Student: The target is a DUF7480 domain-containing protein from Enterobacterales.

Target sequence: MTILNKSVISLIILLSGCTLGDNLEHRYTKETVVPAHMRNNDVCLSLPIHINETVVSAITYNTEKPLEQVIYPSDKQPESGLFCILPSEFKFKTGQEYLTQIEVNIRVDGEDKKTTRKAYVSAFQVVQKGDSFDIIQTVHK

Starting minibinder: EPEPELVGEDEDDDGNLLYLFAVPLKSKDGETYTWIFRAADPDDPGSTHPTHLRRPGDKARGYEVPQ

A model of the two together, with the target as the first chain:
């Protein structure tokens, strides 16, 4: 029963953290859905990224197996508005759905060093198309 | 192989209960992140909903990522 008591204590602490204030303070990161397409063997997201935005994190995961994932290196940035995933960075499997989320910090000039975050997201499957692959966009919820 | 830890509750857009899970992850260059995701089934973290990748000290859905 000692192990169960430790588990109960952990659960009680977690439940106690769920106050009414938590729901009122929930602020979701604004998400902008972006298209993905194949470029050669790369999966590229077309980002309408602005000059005052900087990528701070990027992840790809299998939406049905989320621990099948990769977090890209912190210095990976889009080039000419394209965030391209190389085969060496992540291996997509046909017939499975993936989500790529790219978070950016938005710099707001003239404010008290205020920054905000938003995300660019794309949900898609990789499918066989002849001798190559193609992208089918899926709905992100 | 980290195990997800239940850290809170949230709601989807229809008001259905979701459970917040936290998983420590590392990027390819070794930076530590906490991945916060939502699941409808507390016994199946793979039943996920849209997620947030957070660094220490960040907030997501009322949960502040521990140091």
């Amino acid at each position: 029963m000692t192990i169960l008591n430790k588990s109960v204590i952990s659960l009680i602490i977690l439940l106690s953290g769920c106050t009414l204030g938590d729901n009122l303070e929930h602020r979701y990161t604004k998400e902008t859905v972006v298209p993905a397409h194949m470029r050669n063997n790369d999966v590229c997201l077309s980002l309408p990224i602005h000059i005052n935005e900087t990528v701070v994190s990027a992840i790809t995961y299998n939406t049905e197996k989320p621990l099948e994932q990769v977090i890209y290196p912190s210095d990976k940035q889009p080039e000419s508005g394209l965030f391209c995933i190389l085969p060496s960075e992540f291996k997509f499997k046909t017939g499975q759905e993936y989500l790529t989320q790219i978070e950016v910090n938005i710099r707001v000039d003239g404010e008290d060093k205020k920054t905000t975050r938003k995300a660019y997201v794309s949900a898609f499957q990789v499918v066989q198309k002849g001798d190559s692959f193609d992208i089918i966009q899926t709905v992100h919820k | 192989e980290p195990e997800p830890e239940l850290v809170g509750e949230d709601e989807d857009d229809d008001g259905n209960l979701l459970y917040l899970f936290a998983v420590p992850l590392k990027s390819k260059d070794g930076e530590t992140y906490t991945w916060i995701f939502r699941a409808a089934d507390p016994d199946d973290p793979g039943s996920t909903h849209p997620t947030h990748l957070r660094r220490p000290g960040d907030k997501a859905r009322g949960y502040e990522v521990p140091q």

Tutor: Every structure and shift in binding here is a computational prediction, unconfirmed by measurement.

Student: In the first trial, should I expect the binder changes V7->R and L53->W to leave binding intact, or alter it?

Tutor: Alter it, for the worse, by prediction. Neither the start nor this variant, changed in strands 1 and 4, docks convincingly, so contacts cannot say why. The start remains the reference, our best design so far.

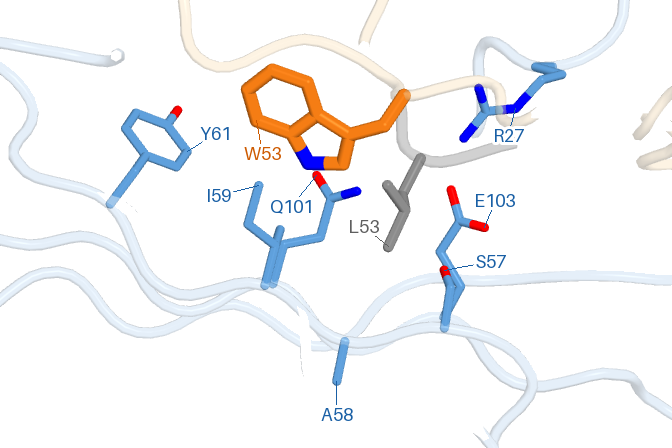
L53->W near target S57, I59 and E103, with the old side chain gray, the new orange and target residues blue. Each close-up shows one of several predicted models, with close polar atoms joined by dashes; some don't hold up in repeat predictions, and the text doesn't count them.

Student: True or false: with L25->Y in strand 2, the binder no longer binds as well as the reference.

Tutor: True, it is predicted to bind less well. Its placement is still uncertain, leaving the cause open.

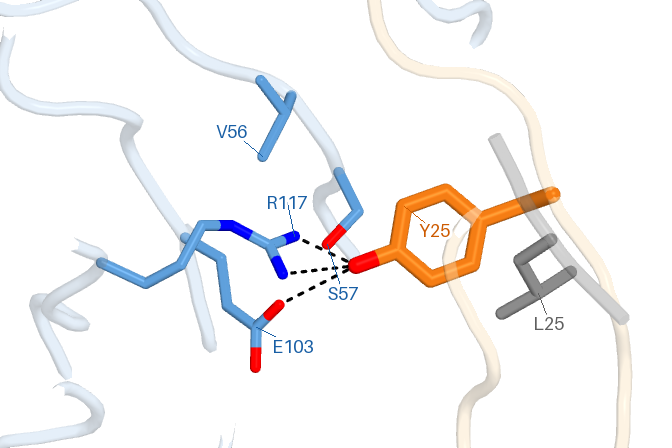
L25->Y, with target V56, S57, E103 and R117.

Student: Does the A60->Y variant bind less or more avidly?

Tutor: More avidly, as modelled, and it becomes the reference. The binder now has a credible position, though Y60, in strand 5, makes no lasting target contact to explain the gain.

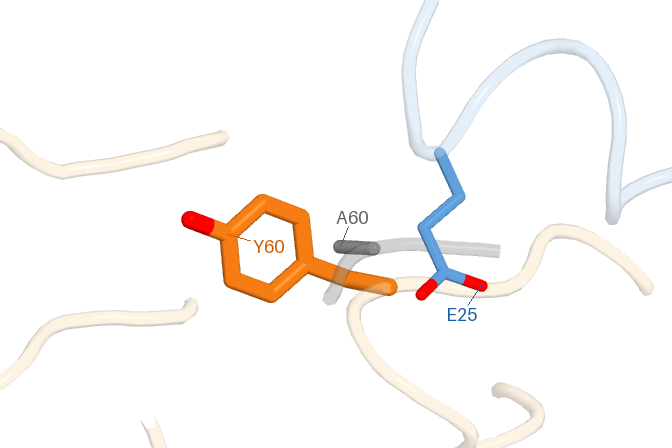
A60->Y, with target E25.

Student: Does D29->Q outperform that reference?

Tutor: No, it is predicted to underperform. The loop aspartate rests against target P73 and hydrogen-bonds to S74, backbone included. With glutamine the docking becomes uncertain, perhaps because those bonds need a short side chain.

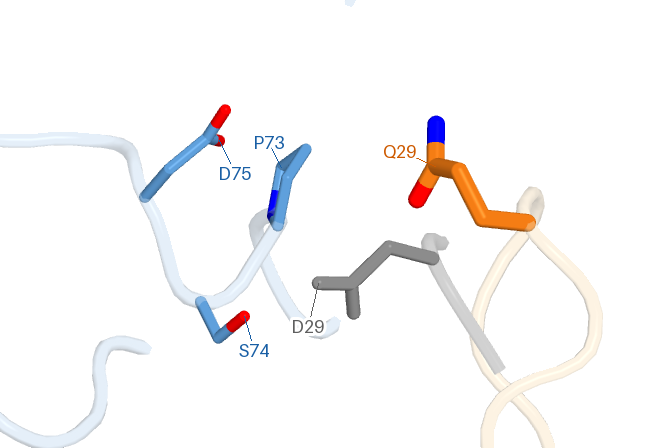
D29->Q, with target P73, S74 and D75.

Student: In your opinion, does S47->P push affinity up or down?

Tutor: Far up, by prediction, and we keep it. The loop serine has no consistent partner, whereas proline nestles against target Y61 and P66. Its ring probably suits those rings while stiffening the loop. Binder H49 also gains contact with target E31, though binder D29 now lies near the similarly charged target D75.

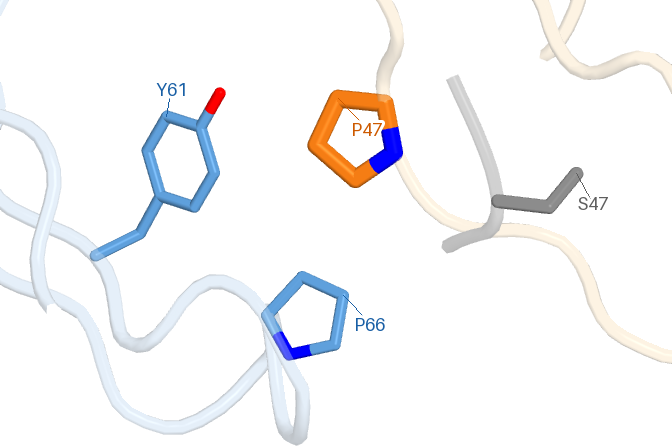
S47->P, with target Y61 and P66.

Student: Should I expect D29->Y with H49->W to leave binding intact?

Tutor: No, computed binding is far worse. Y29 keeps target P73 but loses the S74 hydrogen bonds. W49, also in a loop, keeps target L99, H140 and K141 but loses bonds to E31 and Y61. Binder K28 loses its backbone bond to target I71 and its contact with P73. New bonds from binder K28 and E31 to target E89 and S74 apparently cannot compensate. Neither change can be blamed alone.

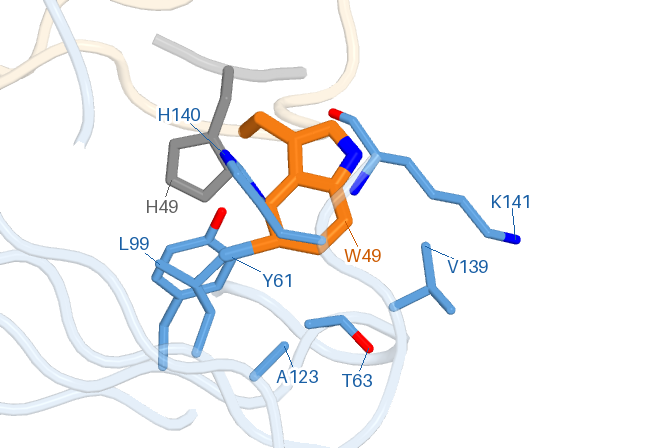
H49->W, with target Y61, L99, H140 and K141.

Student: True or false: L53->F binds less well than the reference.

Tutor: True, far less well in the prediction. Leucine lies against target strand residues S57, I59 and I71. Phenylalanine leaves no reliable docking, suggesting that a broad, rigid ring fits this patch poorly.

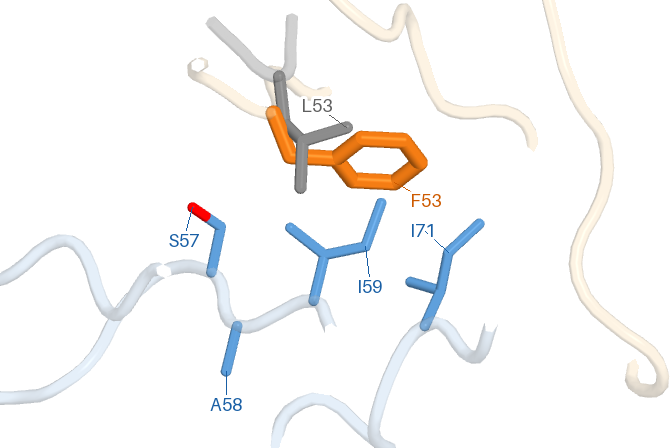
L53->F, with target S57, I59 and I71.

Student: Is the L25->F variant less or more avid?

Tutor: Much less, as computed. Leucine contacts target Q69 and I71, while the variant cannot be placed with confidence. The ring may be too bulky there.

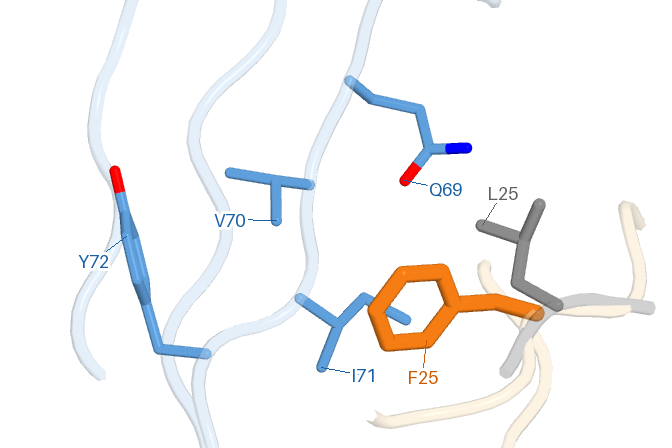
L25->F, with target Q69 and I71.

Student: Does E31->Y on the binder outperform the reference?

Tutor: No, its predicted binding falls far short. This strand 3 glutamate only grazes target S74, which hardly explains why tyrosine leaves the docking unresolved.

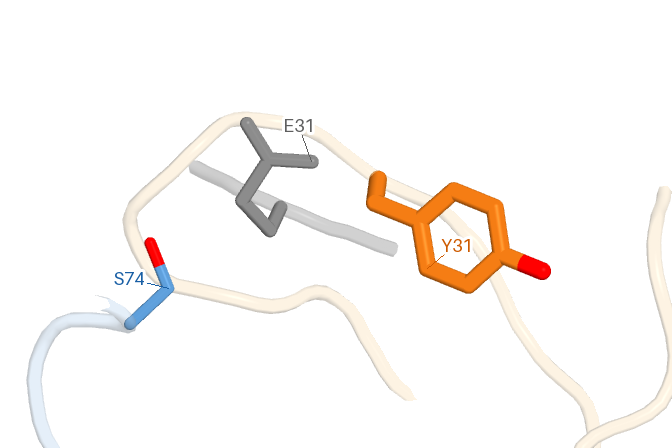
Binder E31->Y, with target S74.

Student: Would you say K28->G moves affinity up or down?

Tutor: Down, in the model. Glycine preserves this loop's backbone bond to target I71, but gives up packing against V70 and P73 and a bond to the S88 backbone. Lost packing or a floppier loop could be responsible.

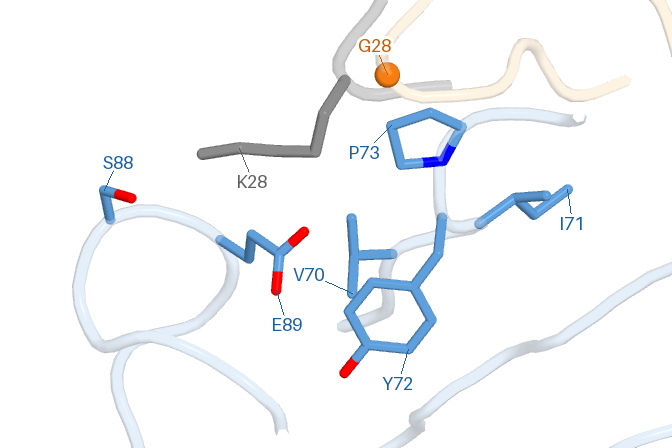
K28->G, with target V70, I71, P73 and S88.

Student: Should L53->Y preserve binding, or alter it?

Tutor: The prediction is a large turn for the worse. Leucine's fit against target S57, I59 and I71 gives way to an uncertain placement. As with phenylalanine, aromatic bulk seems unwelcome.

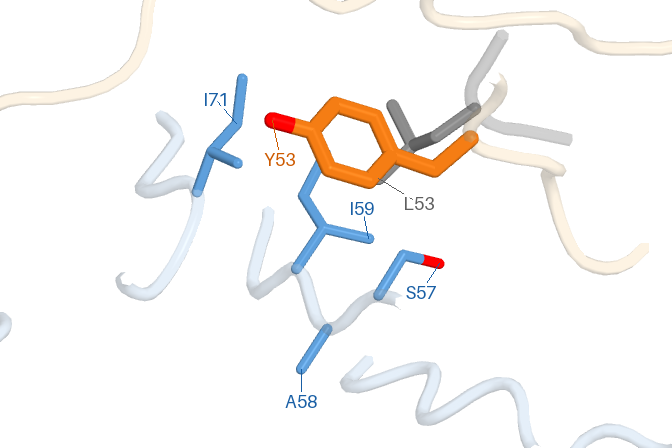
L53->Y, with target S57, I59 and I71.

Student: True or false: L25->V no longer matches the reference.

Tutor: True, expected binding is weaker. Valine still meets target I71 but misses Q69, and binder K28 loses its bond to target S88. Leucine seems to supply reach without a ring's bulk.

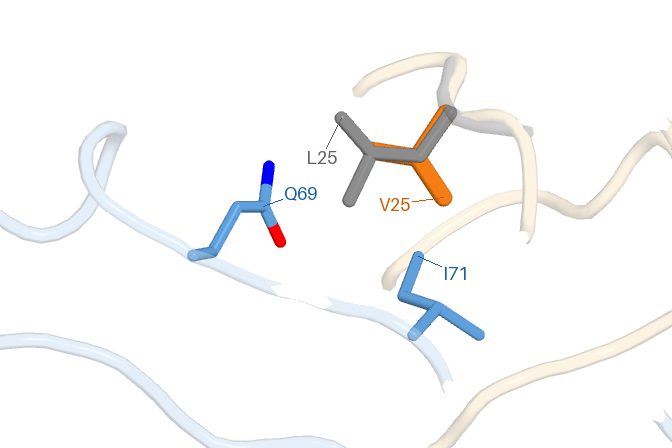
L25->V, with target Q69 and I71.

Student: Does W35->Y bind less or more avidly?

Tutor: Far less avidly, by prediction. From strand 3, tryptophan spans target I59, Y61 and P66. The tyrosine variant finds no dependable position, possibly because one ring cannot cover that hydrophobic surface.

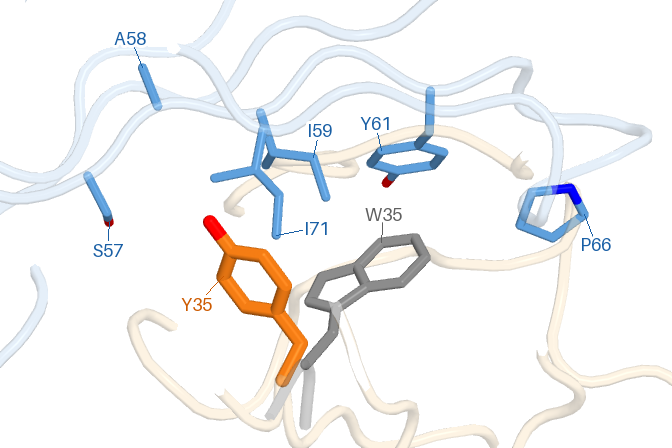
W35->Y, with target I59, Y61 and P66.

Student: Does G46->K outperform the reference?

Tutor: Yes, it is predicted to, and it becomes the new reference. Glycine merely brushes target P66, whereas lysine lies along target E64 and forms a salt bridge with it. Pairing opposite charges between these loops plausibly helps. Binder H49 also gains a bond to the target H140 backbone.

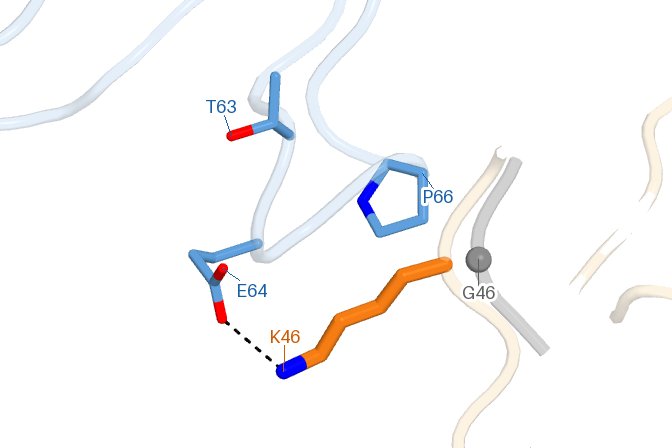
G46->K, with target E64 and P66.

Student: Which way do P45->I and L53->S together push affinity?

Tutor: Down, as computed. Either residue at loop position 45 only skims target P66. S53 makes a backbone hydrogen bond to target E103 but loses leucine's packing against S57, I59 and I71. That loss is a plausible cause, though this trial does not separate the changes.

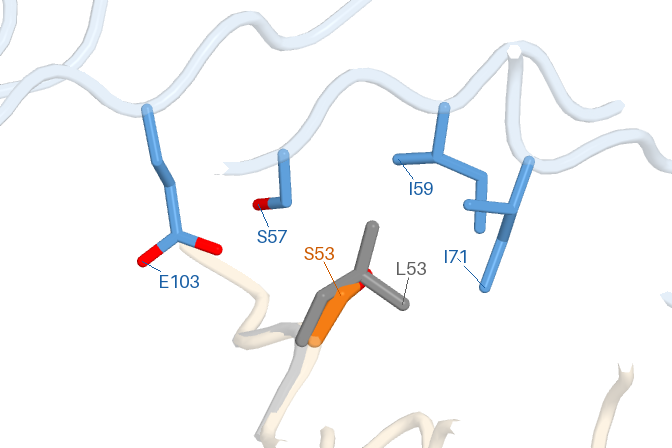
L53->S, with target S57, I59, I71 and E103.

Student: Should I expect H49->N with R54->L to leave binding intact, or alter it?

Tutor: Alter it, for the better, by prediction, so both carry forward. N49 gives up histidine's bond to target E31 and contact with L99, but gains V121 packing and a backbone-to-backbone bond with K141. In strand 4, L54 scarcely reaches target R117, but removes a positive charge that probably repelled it. Binder K28, P47 and H52 also gain hydrogen bonds to target E89, H140 and E103, respectively. Either change, or both, could deserve the credit.

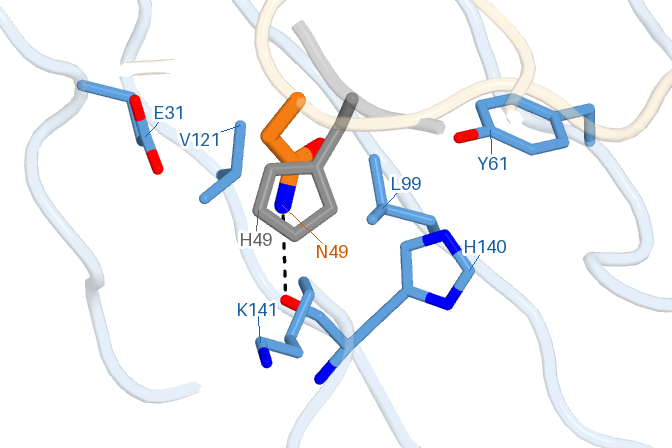
H49->N, with target E31, V121, H140 and K141.

Student: True or false: K28->N binds less well than this reference.

Tutor: False; predicted binding is about equal, and the reference keeps lysine. Asparagine retains the backbone bond to target I71 and packing against P73, while losing V70, S88 and E89. Set beside glycine, this suggests that P73 matters more than those outlying contacts.

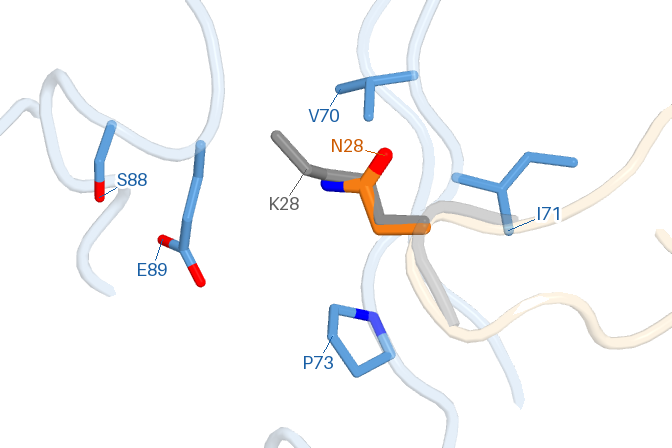
K28->N, with target V70, I71 and P73.

Student: Is P47->I less or more avid than the reference?

Tutor: Less, as modelled. Isoleucine keeps the contacts with target Y61, P66 and H140, yet binder K46 loses packing against target E64, and binder N49 against target E31 and V121. Binder D29 also nears the acidic target D75. Proline's rigidity may hold its neighbors in place.

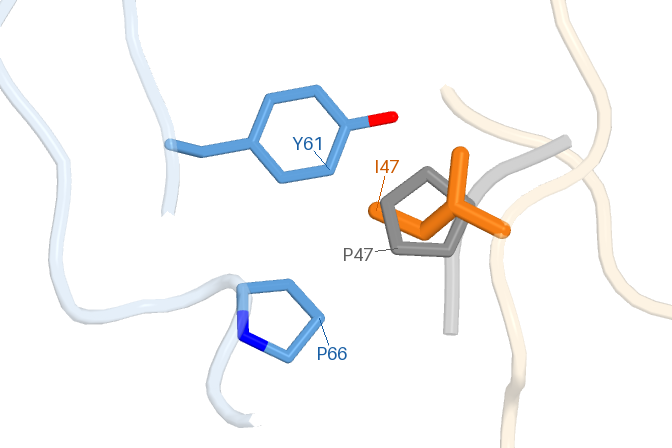
P47->I, with target Y61 and P66.

Student: Does T51->L outperform the reference?

Tutor: No, it underperforms in the prediction. Leucine packs against target Y61 and Q101 and keeps this loop's backbone bond to Q101, but lacks threonine's side-chain bond. Binder N49 loses target V121 and its H140 bond, and binder K28 its bond to target E89. A small polar residue seems the better fit.

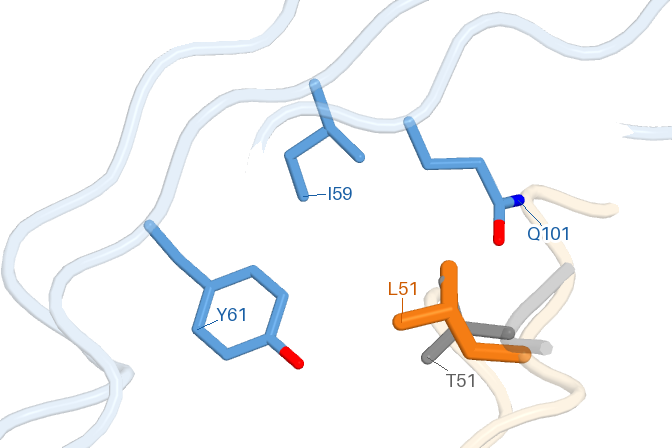
T51->L, with target Y61 and Q101.

Student: Which design is best overall?

Tutor: The one carrying G46->K, S47->P, H49->N, R54->L and A60->Y. It has a confidently modelled interface and is predicted to bind far better than the start.

Its sequence: EPEPELVGEDEDDDGNLLYLFAVPLKSKDGETYTWIFRAADPDDPKPTNPTHLLRPGDKYRGYEVPQ

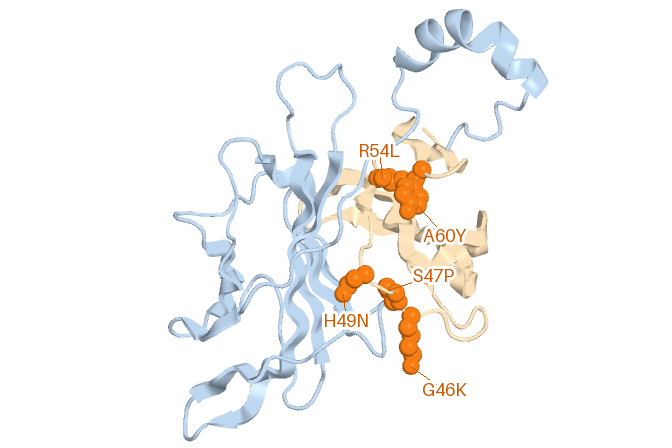
The final complex, with the target pale blue, the binder pale orange and side chains that differ from the start as orange spheres.

Student: What does this target want from a binder?

Tutor: The predictions favor a closely sized hydrophobic center: binder L25, W35 and L53 over target I59, Y61 and I71, with a rigid proline at 47 against target Y61 and P66.

Around it they favor polar partners: lysine at 46 for target E64, aspartate at 29 for target S74, threonine at 51 for target Q101, and a side chain at 28 that reaches target P73. Binder N49 and L54 are favored as a pair, and Y60 for reasons the contacts do not reveal.

They disfavor aromatic rings at binder positions 25 and 53, tyrosine at 31, smaller residues at 25 or 35, glycine at 28, and trading threonine's hydrogen bond at 51 for hydrophobic bulk.